# A minibinder against a HIT domain-containing protein

The starting design was a 71-residue minibinder that laid its third strand along a strand of its target, a HIT domain-containing protein, and rested its helix against the neighbouring helical surface. All structures and effects on binding described here were computational predictions, not measurements.

Target sequence: MTTANQCIFCNMAQDPTHDAPVYRDDRVFAIKDINPKAPVHMLIIPNMHIASLAYVGPGQVPIMGHMFVVAEEIARREGVTLSGYRLVLNQGEDSGQEIPHPHMHLLGGKKLGAMG

Starting binder: NHKIVVERVVEVRRYPLGVIATFTRWRYDDGTAAFQLIFDFPPSKEGTDIKLLIDTQEEIFLIFLEKFKNN

A model of the two together, with the target as the first chain:
């Protein structure tokens, strides 16, 4: 079981001097993925630790919407709105989720990840 | 000990401005599940009117979560 104190994303959210995030506000922050799958591969991460998407209710829907707004802004800054982009949310091991803190992947910049 | 997928459900929905959402759920023989939500945003010169979509996507996102969390 991962608690907020053991979560790498929670630690990043609490330390404004650690890493230079691509984006940060009072609700979310964004960083580059360390193992990018596309020329643009960002993670948009809520500052608050939500252990699972199963706990997202009506009270958390505005932060999910804010994550979409931030993702679009980053996509615009990176130039991938002109070529198209993908947003991905995963829950559970076969979805590809590696850290039990919800985060949104932004992918763009080529069709090369189109495995065909 | 390896989990075996006993059900895989895929739903695709099309939204305004050419946005496509794909929801995938895997269910395993031990009763646990996983899911993935993908939104594909098509090319746009002026950008997508994301604020209009956000209200719709928030409502639909909640519906997807409730629908699949309780299965």
């Amino acid at each position: 079981m991962t608690t907020a104190n053991q979560c790498i994303f929670c630690n990043m959210a609490q330390d404004p001097t650690h890493d230079a995030p691509v984006y940060r506000d009072d609700r979310v922050f964004a960083i580059k993925d360390i193992n990018p799958k596309a020329p643009v591969h960002m993670l948009i991460i809520p500052n608050m630790h939500i252990a699972s998407l199963a706990y997202v209710g009506p009270g958390q829907v505005p932060i999910m919407g804010h994550m979409f707004v931030v993702a679009e802004e980053i996509a615009r800054r990176e130039g991938v709105t002109l070529s198209g982009y993908r947003l991905v949310l995963n829950q559970g091991e076969d979805s590809g989720q590696e850290i039990p803190h919800p985060h949104m992947h932004l992918l763009g910049g080529k069709k090369l990840g189109a495995m065909g | 000990n390896h989990k075996i997928v006993v059900e895989r459900v895929v739903e695709v929905r099309r939204y305004p401005l050419g946005v496509i959402a794909t929801f995938t759920r895997w269910r395993y023989d031990d009763g646990t599940a996983a899911f993935q939500l993908i939104f594909d945003f098509p090319p746009s010169k002026e950008g997508t009117d994301i604020k209009l979509l956000i209200d719709t996507q928030e409502e639909i996102f909640l519906i997807f979560l409730e629908k699949f969390k309780n299965n």

Binder Phe35, Leu37, Phe39 and Phe41 formed backbone hydrogen bonds with target Gln91, Leu89, Leu87 and Tyr85, respectively, and binder Asp40 made a salt bridge with target Arg86. On the binder helix, Ile54, Glu58, Phe61, Leu62 and Leu65 covered a mostly nonpolar target patch that included Val56, Val61, Met64, Gly65 and Phe68. All substitutions were in the binder, and each variant was made from and compared with the best design so far, called the parent.

## 1. Leu37Pro/Glu46Leu

Carrying Leu37Pro/Glu46Leu, the binder was predicted to attach far less firmly. Binder Leu37 had paired with target Leu89, whereas loop residue Glu46 had no lasting contact. The variant could not be placed reliably on the target. Proline lacks a backbone NH and fits strands poorly, so it was the likelier cause, although it was not tested alone.

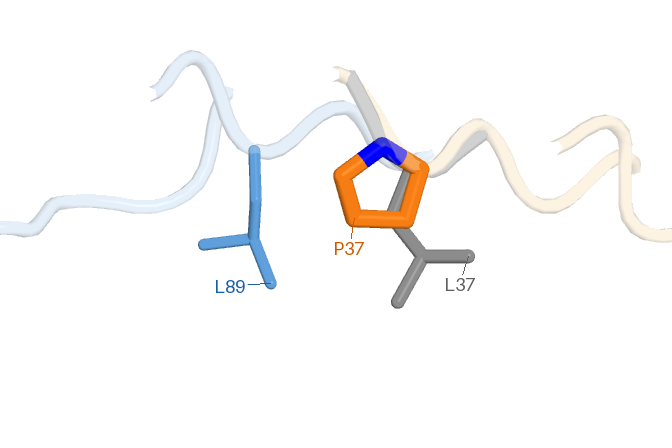
Leu37Pro beside target Leu89, with the old side chain in gray, the new one in orange and the target in blue. Dashes in these pictures mark polar contacts in a single prediction; the text follows the consensus of the predictions, so the two can differ.

## 2. Phe35Leu/Leu62Met

Next to the parent, the Phe35Leu/Leu62Met variant was predicted to bind about equally well and was not kept. Binder Leu35 held the backbone bond to target Gln91 but lost the ring's packing against target Leu53 and Gln91. Binder Met62 still touched target Val61, and binder Phe68 now reached target Gln91, perhaps compensating.

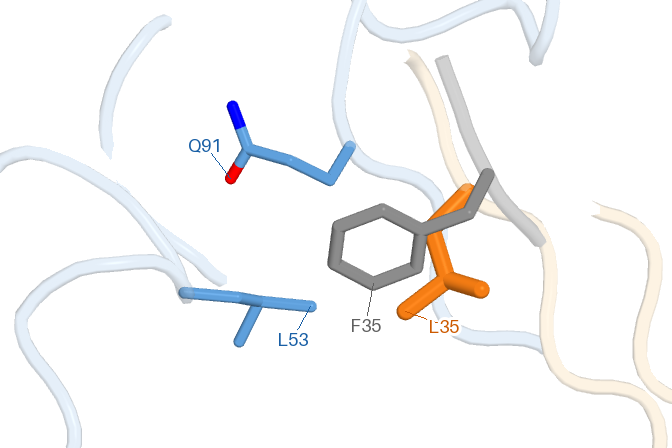
Phe35Leu with target Leu53 and Gln91.

## 3. Phe39Ile/Glu58Gln

The binder carrying Phe39Ile/Glu58Gln far outperformed the parent in predicted binding and replaced it. Binder Ile39 kept the backbone bond to target Leu87 but gave up packing against target Phe68, which binder Gln57 now touched. Unlike the glutamate, which had lain against target Val61 and Gly65, Gln58 had no consistent partner.

The contacts alone did not explain so large a gain. Removing a charge from a nonpolar surface may have lowered the cost of shedding water, or the smaller residue at 39 may have let the helix settle.

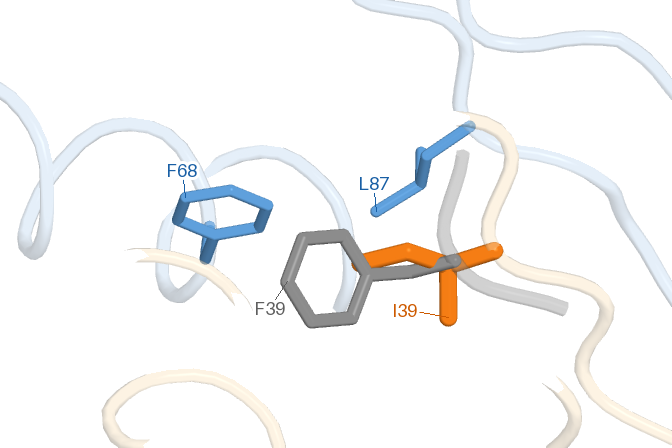
Phe39Ile with target Phe68 and Leu87.

## 4. Ser44Leu/Phe68Ile

When Ser44Leu/Phe68Ile was applied, predicted binding went up, and this variant became the parent. In the binder loop, Leu44 kept the backbone pairing with target Thr81 but lost serine's side-chain hydrogen bond. Near the helix end, binder Ile68 touched target Leu53, Ala54 and Gln91, as the phenylalanine had. Binder Phe35 and Leu37 gained packing against target Gln91 and Leu89, suggesting a better-seated strand, though neither substitution could be credited alone.

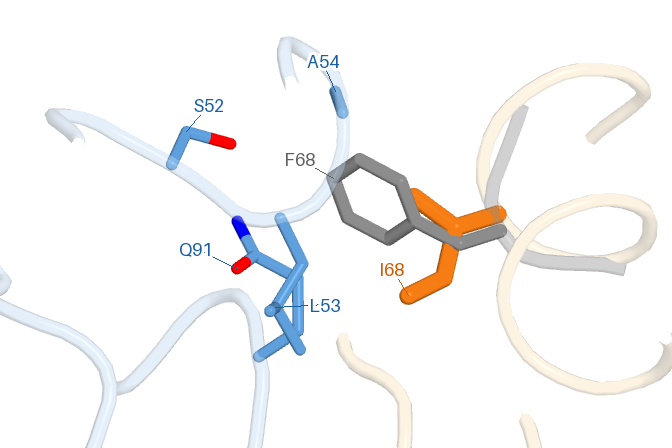
Binder Phe68Ile with target Ser52, Leu53, Ala54 and Gln91.

## 5. Phe35Val/Gln57Arg

Under Phe35Val/Gln57Arg, the modelled interface became weaker. Binder Val35 preserved the contacts with target Gln91. Arg57 stayed against target Phe68, adding a hydrogen bond to its backbone and a salt bridge to target Glu72. However, binder Ile50 and Ile54 both left target Glu72, and Ile54 also left target Val69. The new polar bonds may not have repaid that lost packing.

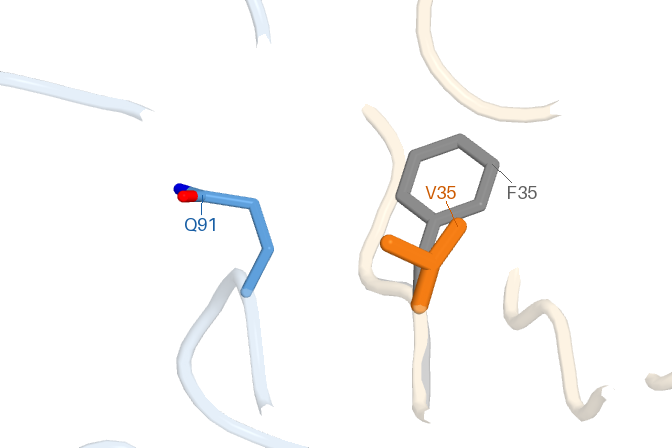
Phe35Val with target Gln91.

## 6. Leu37Ile/Ile54Leu

Leu37Ile/Ile54Leu was computed to be a probably neutral change, and the parent stayed. Binder Ile37 retained both backbone pairing and packing with target Leu89. Binder Leu54 touched target Val69 but no longer Glu72, and binder Gln58 lost the hydrogen bond and packing it made with target Gly65 in this parent. Exchanging these similar aliphatic side chains seemed tolerable.

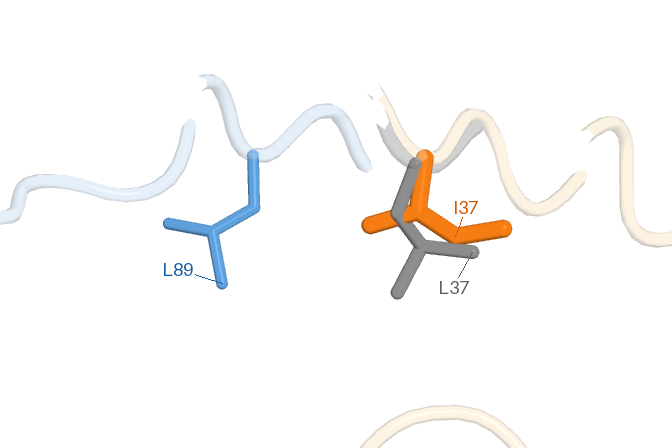
Leu37Ile with target Leu89.

## 7. Phe35Ser/Gln57Leu

Carrying Phe35Ser/Gln57Leu, the binder was expected to attach about as firmly as the parent, which was retained. Binder Ser35 lost side-chain packing against target Gln91 but kept the backbone bond, while Leu57 took over glutamine's contact with target Phe68. This suggested that position 35 contributed mainly through its backbone.

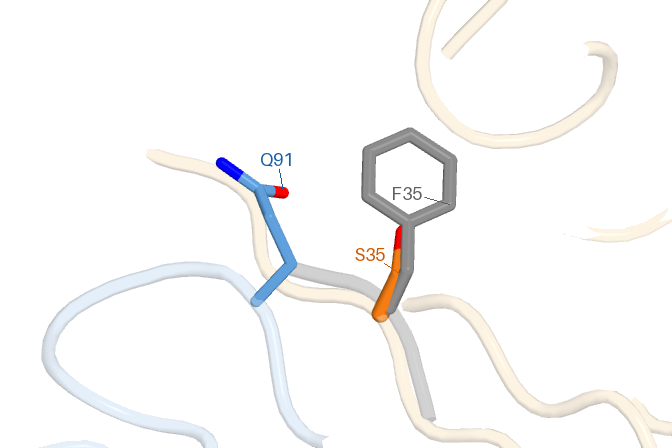
Phe35Ser with target Gln91.

## 8. Ile39Tyr/Phe64Ile

Next to the parent, the Ile39Tyr/Phe64Ile variant was predicted to bind worse. Binder Tyr39 kept the strand pairing and added packing against target Phe68 and Leu87, but Ile64 on the binder helix lost the ring's contact with target Leu89. Either that loss or a hydroxyl placed among nonpolar residues could have been responsible.

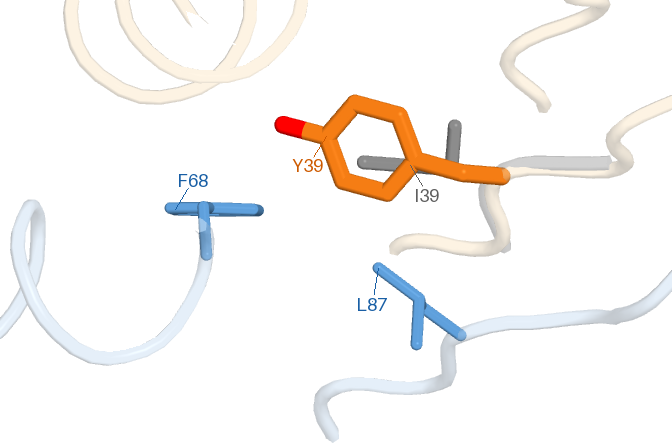
Ile39Tyr with target Phe68 and Leu87.

## 9. Phe41Val/Gln57Phe

The binder carrying Phe41Val/Gln57Phe roughly matched the parent in predicted binding and was set aside. Binder Val41 held on to target Tyr85 but no longer reached Leu87. Binder Phe57 extended beyond target Phe68 to Tyr85 and Leu87, so a ring from the helix may have replaced the one removed from the strand.

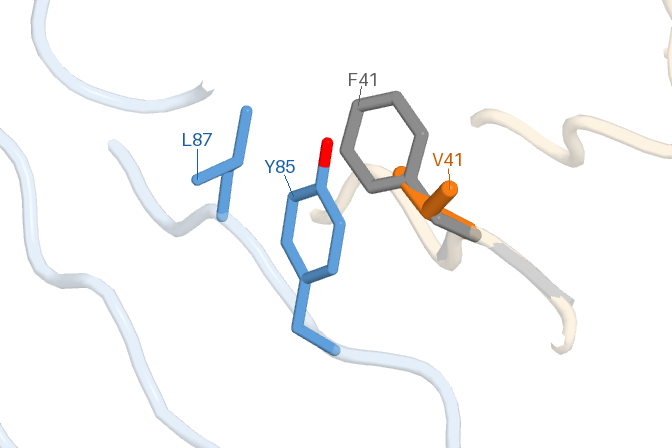
Phe41Val with target Tyr85 and Leu87.

## 10. Ala34His/Leu37Ile

When Ala34His/Leu37Ile was applied, predicted binding stayed essentially flat, leaving the parent in place. Binder His34 traded alanine's contact with target Gly92 for packing and a hydrogen bond with target Asn90. Ile37 again behaved like leucine against target Leu89. The added hydrogen bond at this end of the strand brought no evident benefit.

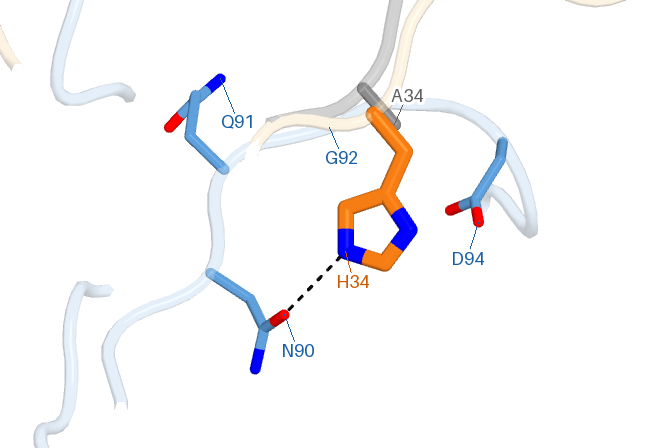
Ala34His with target Asn90, Gln91, Gly92 and Asp94.

## 11. Ile39Phe/Gln57Asn

Under Ile39Phe/Gln57Asn, the modelled interface became neither clearly stronger nor weaker, and the parent stood. Binder Phe39 packed against target Phe68 and Leu87, and the shorter Asn57 still reached target Phe68. Tolerance of the restored ring hinted that Glu58Gln mattered more in variant 3, and that ring size alone did not explain variant 8. The accompanying change at 57 left both inferences uncertain.

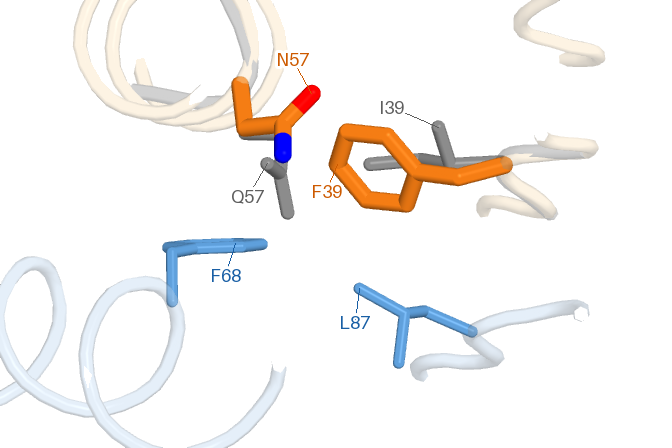
Ile39Phe/Gln57Asn with target Phe68 and Leu87.

## 12. Leu53Ile/Gln57Ile

The prediction for Leu53Ile/Gln57Ile was a probably neutral change, and it was not carried forward. Binder position 53 only grazed target Glu72 and Tyr85 with either side chain. Ile57 touched target Leu87 as well as Phe68, while binder Gln58 lost its hold on target Gly65, possibly offsetting the added nonpolar contact.

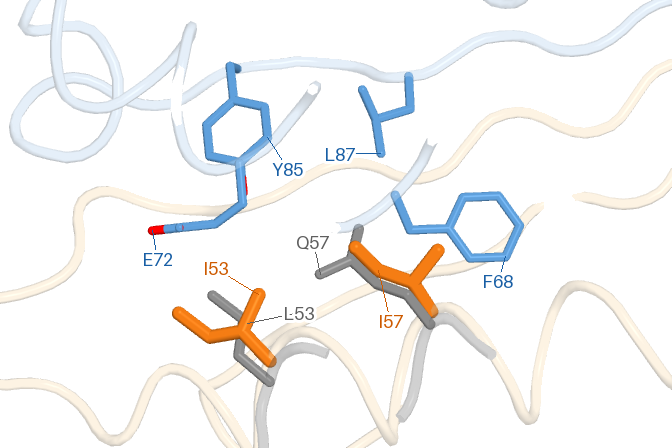
Binder Leu53Ile/Gln57Ile with target Phe68, Glu72, Tyr85 and Leu87.

## 13. Ile50Thr/Gln57Phe

Carrying Ile50Thr/Gln57Phe, the binder was predicted to attach with about equal firmness, so the parent remained. Binder Thr50 lost isoleucine's packing against target Glu72 and only brushed Arg76. Binder Phe57 reached target Leu87 and Met104 in addition to Phe68, but binder Phe61 lost contact with target Phe68. Packing appeared to have been redistributed without a net gain.

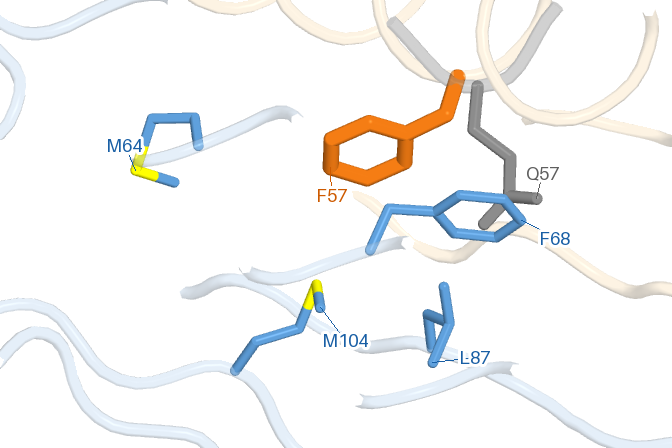
Gln57Phe with target Met64, Phe68, Leu87 and Met104.

## 14. Ala33Val/Ala34Glu

Next to the parent, the Ala33Val/Ala34Glu variant was expected to bind about equally well and was not adopted. Like the alanines before them, binder Val33 skimmed target Gly92 and Glu34 rested against it. This edge of the interface seemed to have room for both bulk and charge.

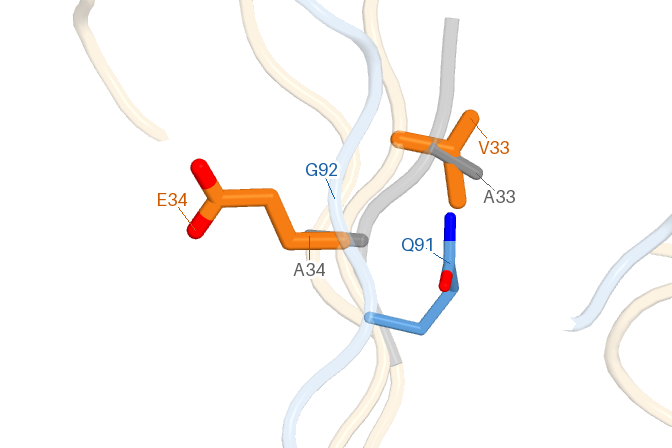
Ala33Val/Ala34Glu with target Gln91 and Gly92.

## 15. Ala34Ser/Pro43Lys

The binder carrying Ala34Ser/Pro43Lys was about level with the parent in computed binding and did not replace it. Binder Ser34 added a hydrogen bond to the backbone of target Glu93, while Lys43 only brushed target Ser83, where proline had packed. Binder Leu44 switched its backbone pairing from target Thr81 to Leu82, and Phe41 lost its backbone bond to target Tyr85. The loop apparently had more than one workable arrangement.

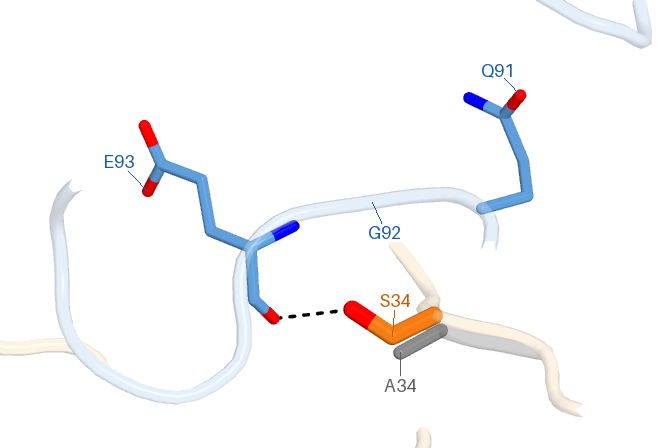
Ala34Ser with target Gln91, Gly92 and Glu93.

## 16. Gln58Met/Phe61Arg

When Gln58Met/Phe61Arg was applied, predicted binding stayed about flat, and the parent was kept. Binder Met58 lost glutamine's contacts with target Gly65. Binder Phe61 had sat among target Leu53, Met64, Phe68 and Leu89, whereas Arg61 lay along target Gly65, Phe68 and Val69 and formed a salt bridge with Glu72. The binder shifted, and its Phe35 now met target Leu53 and Leu89. The tie therefore did not show that arginine suited the original nonpolar site.

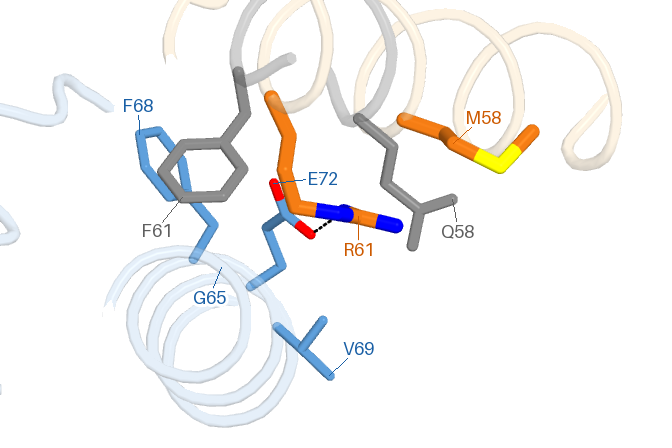
Gln58Met/Phe61Arg with target Gly65, Phe68, Val69 and Glu72, the old binder overlaid on the new pose.

## The best design and what the target wants

Variant 4 ranked best overall. It carried Phe39Ile/Ser44Leu/Glu58Gln/Phe68Ile, had a confidently modelled interface and was predicted to bind far better than the start.

Final binder: NHKIVVERVVEVRRYPLGVIATFTRWRYDDGTAAFQLIIDFPPLKEGTDIKLLIDTQQEIFLIFLEKIKNN

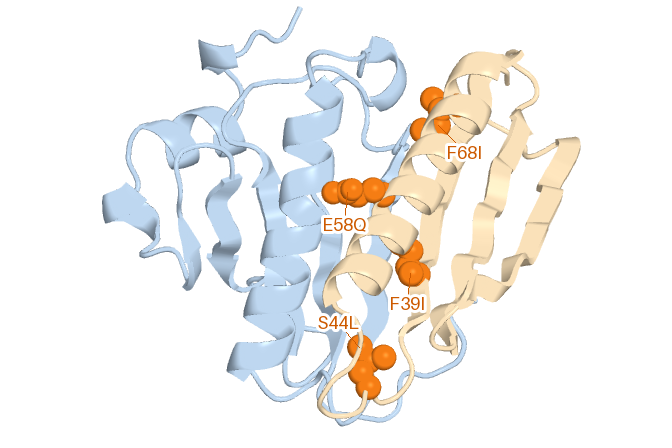
The final complex, with the target in pale blue, the binder in pale orange and side chains that differ from the start as orange spheres.

The predictions favored an unbroken binder strand, with positions 35, 37, 39 and 41 pairing along target Gln91 to Tyr85. Leucine or isoleucine served at 37 and isoleucine or phenylalanine at 39. Valine served at 41 when accompanied by Phe57, while positions 33 to 35 accepted varied side chains. Binder Asp40 paired with target Arg86 but was never varied.

On the binder helix, the favored design placed nonpolar side chains at 54, 61, 62, 64, 65 and 68 against the target's largely hydrophobic surface, with neutral glutamine instead of glutamate at 58. Position 57, facing target Phe68, tolerated a range of uncharged residues.

Because substitutions came in pairs, what to avoid remained an inference. The predictions argued most strongly against proline in the pairing strand, and also against glutamate at 58 and the combinations Phe35Val/Gln57Arg and Ile39Tyr/Phe64Ile. Overall, they favored preserving strand pairing and helix packing over adding polar bonds at the rim.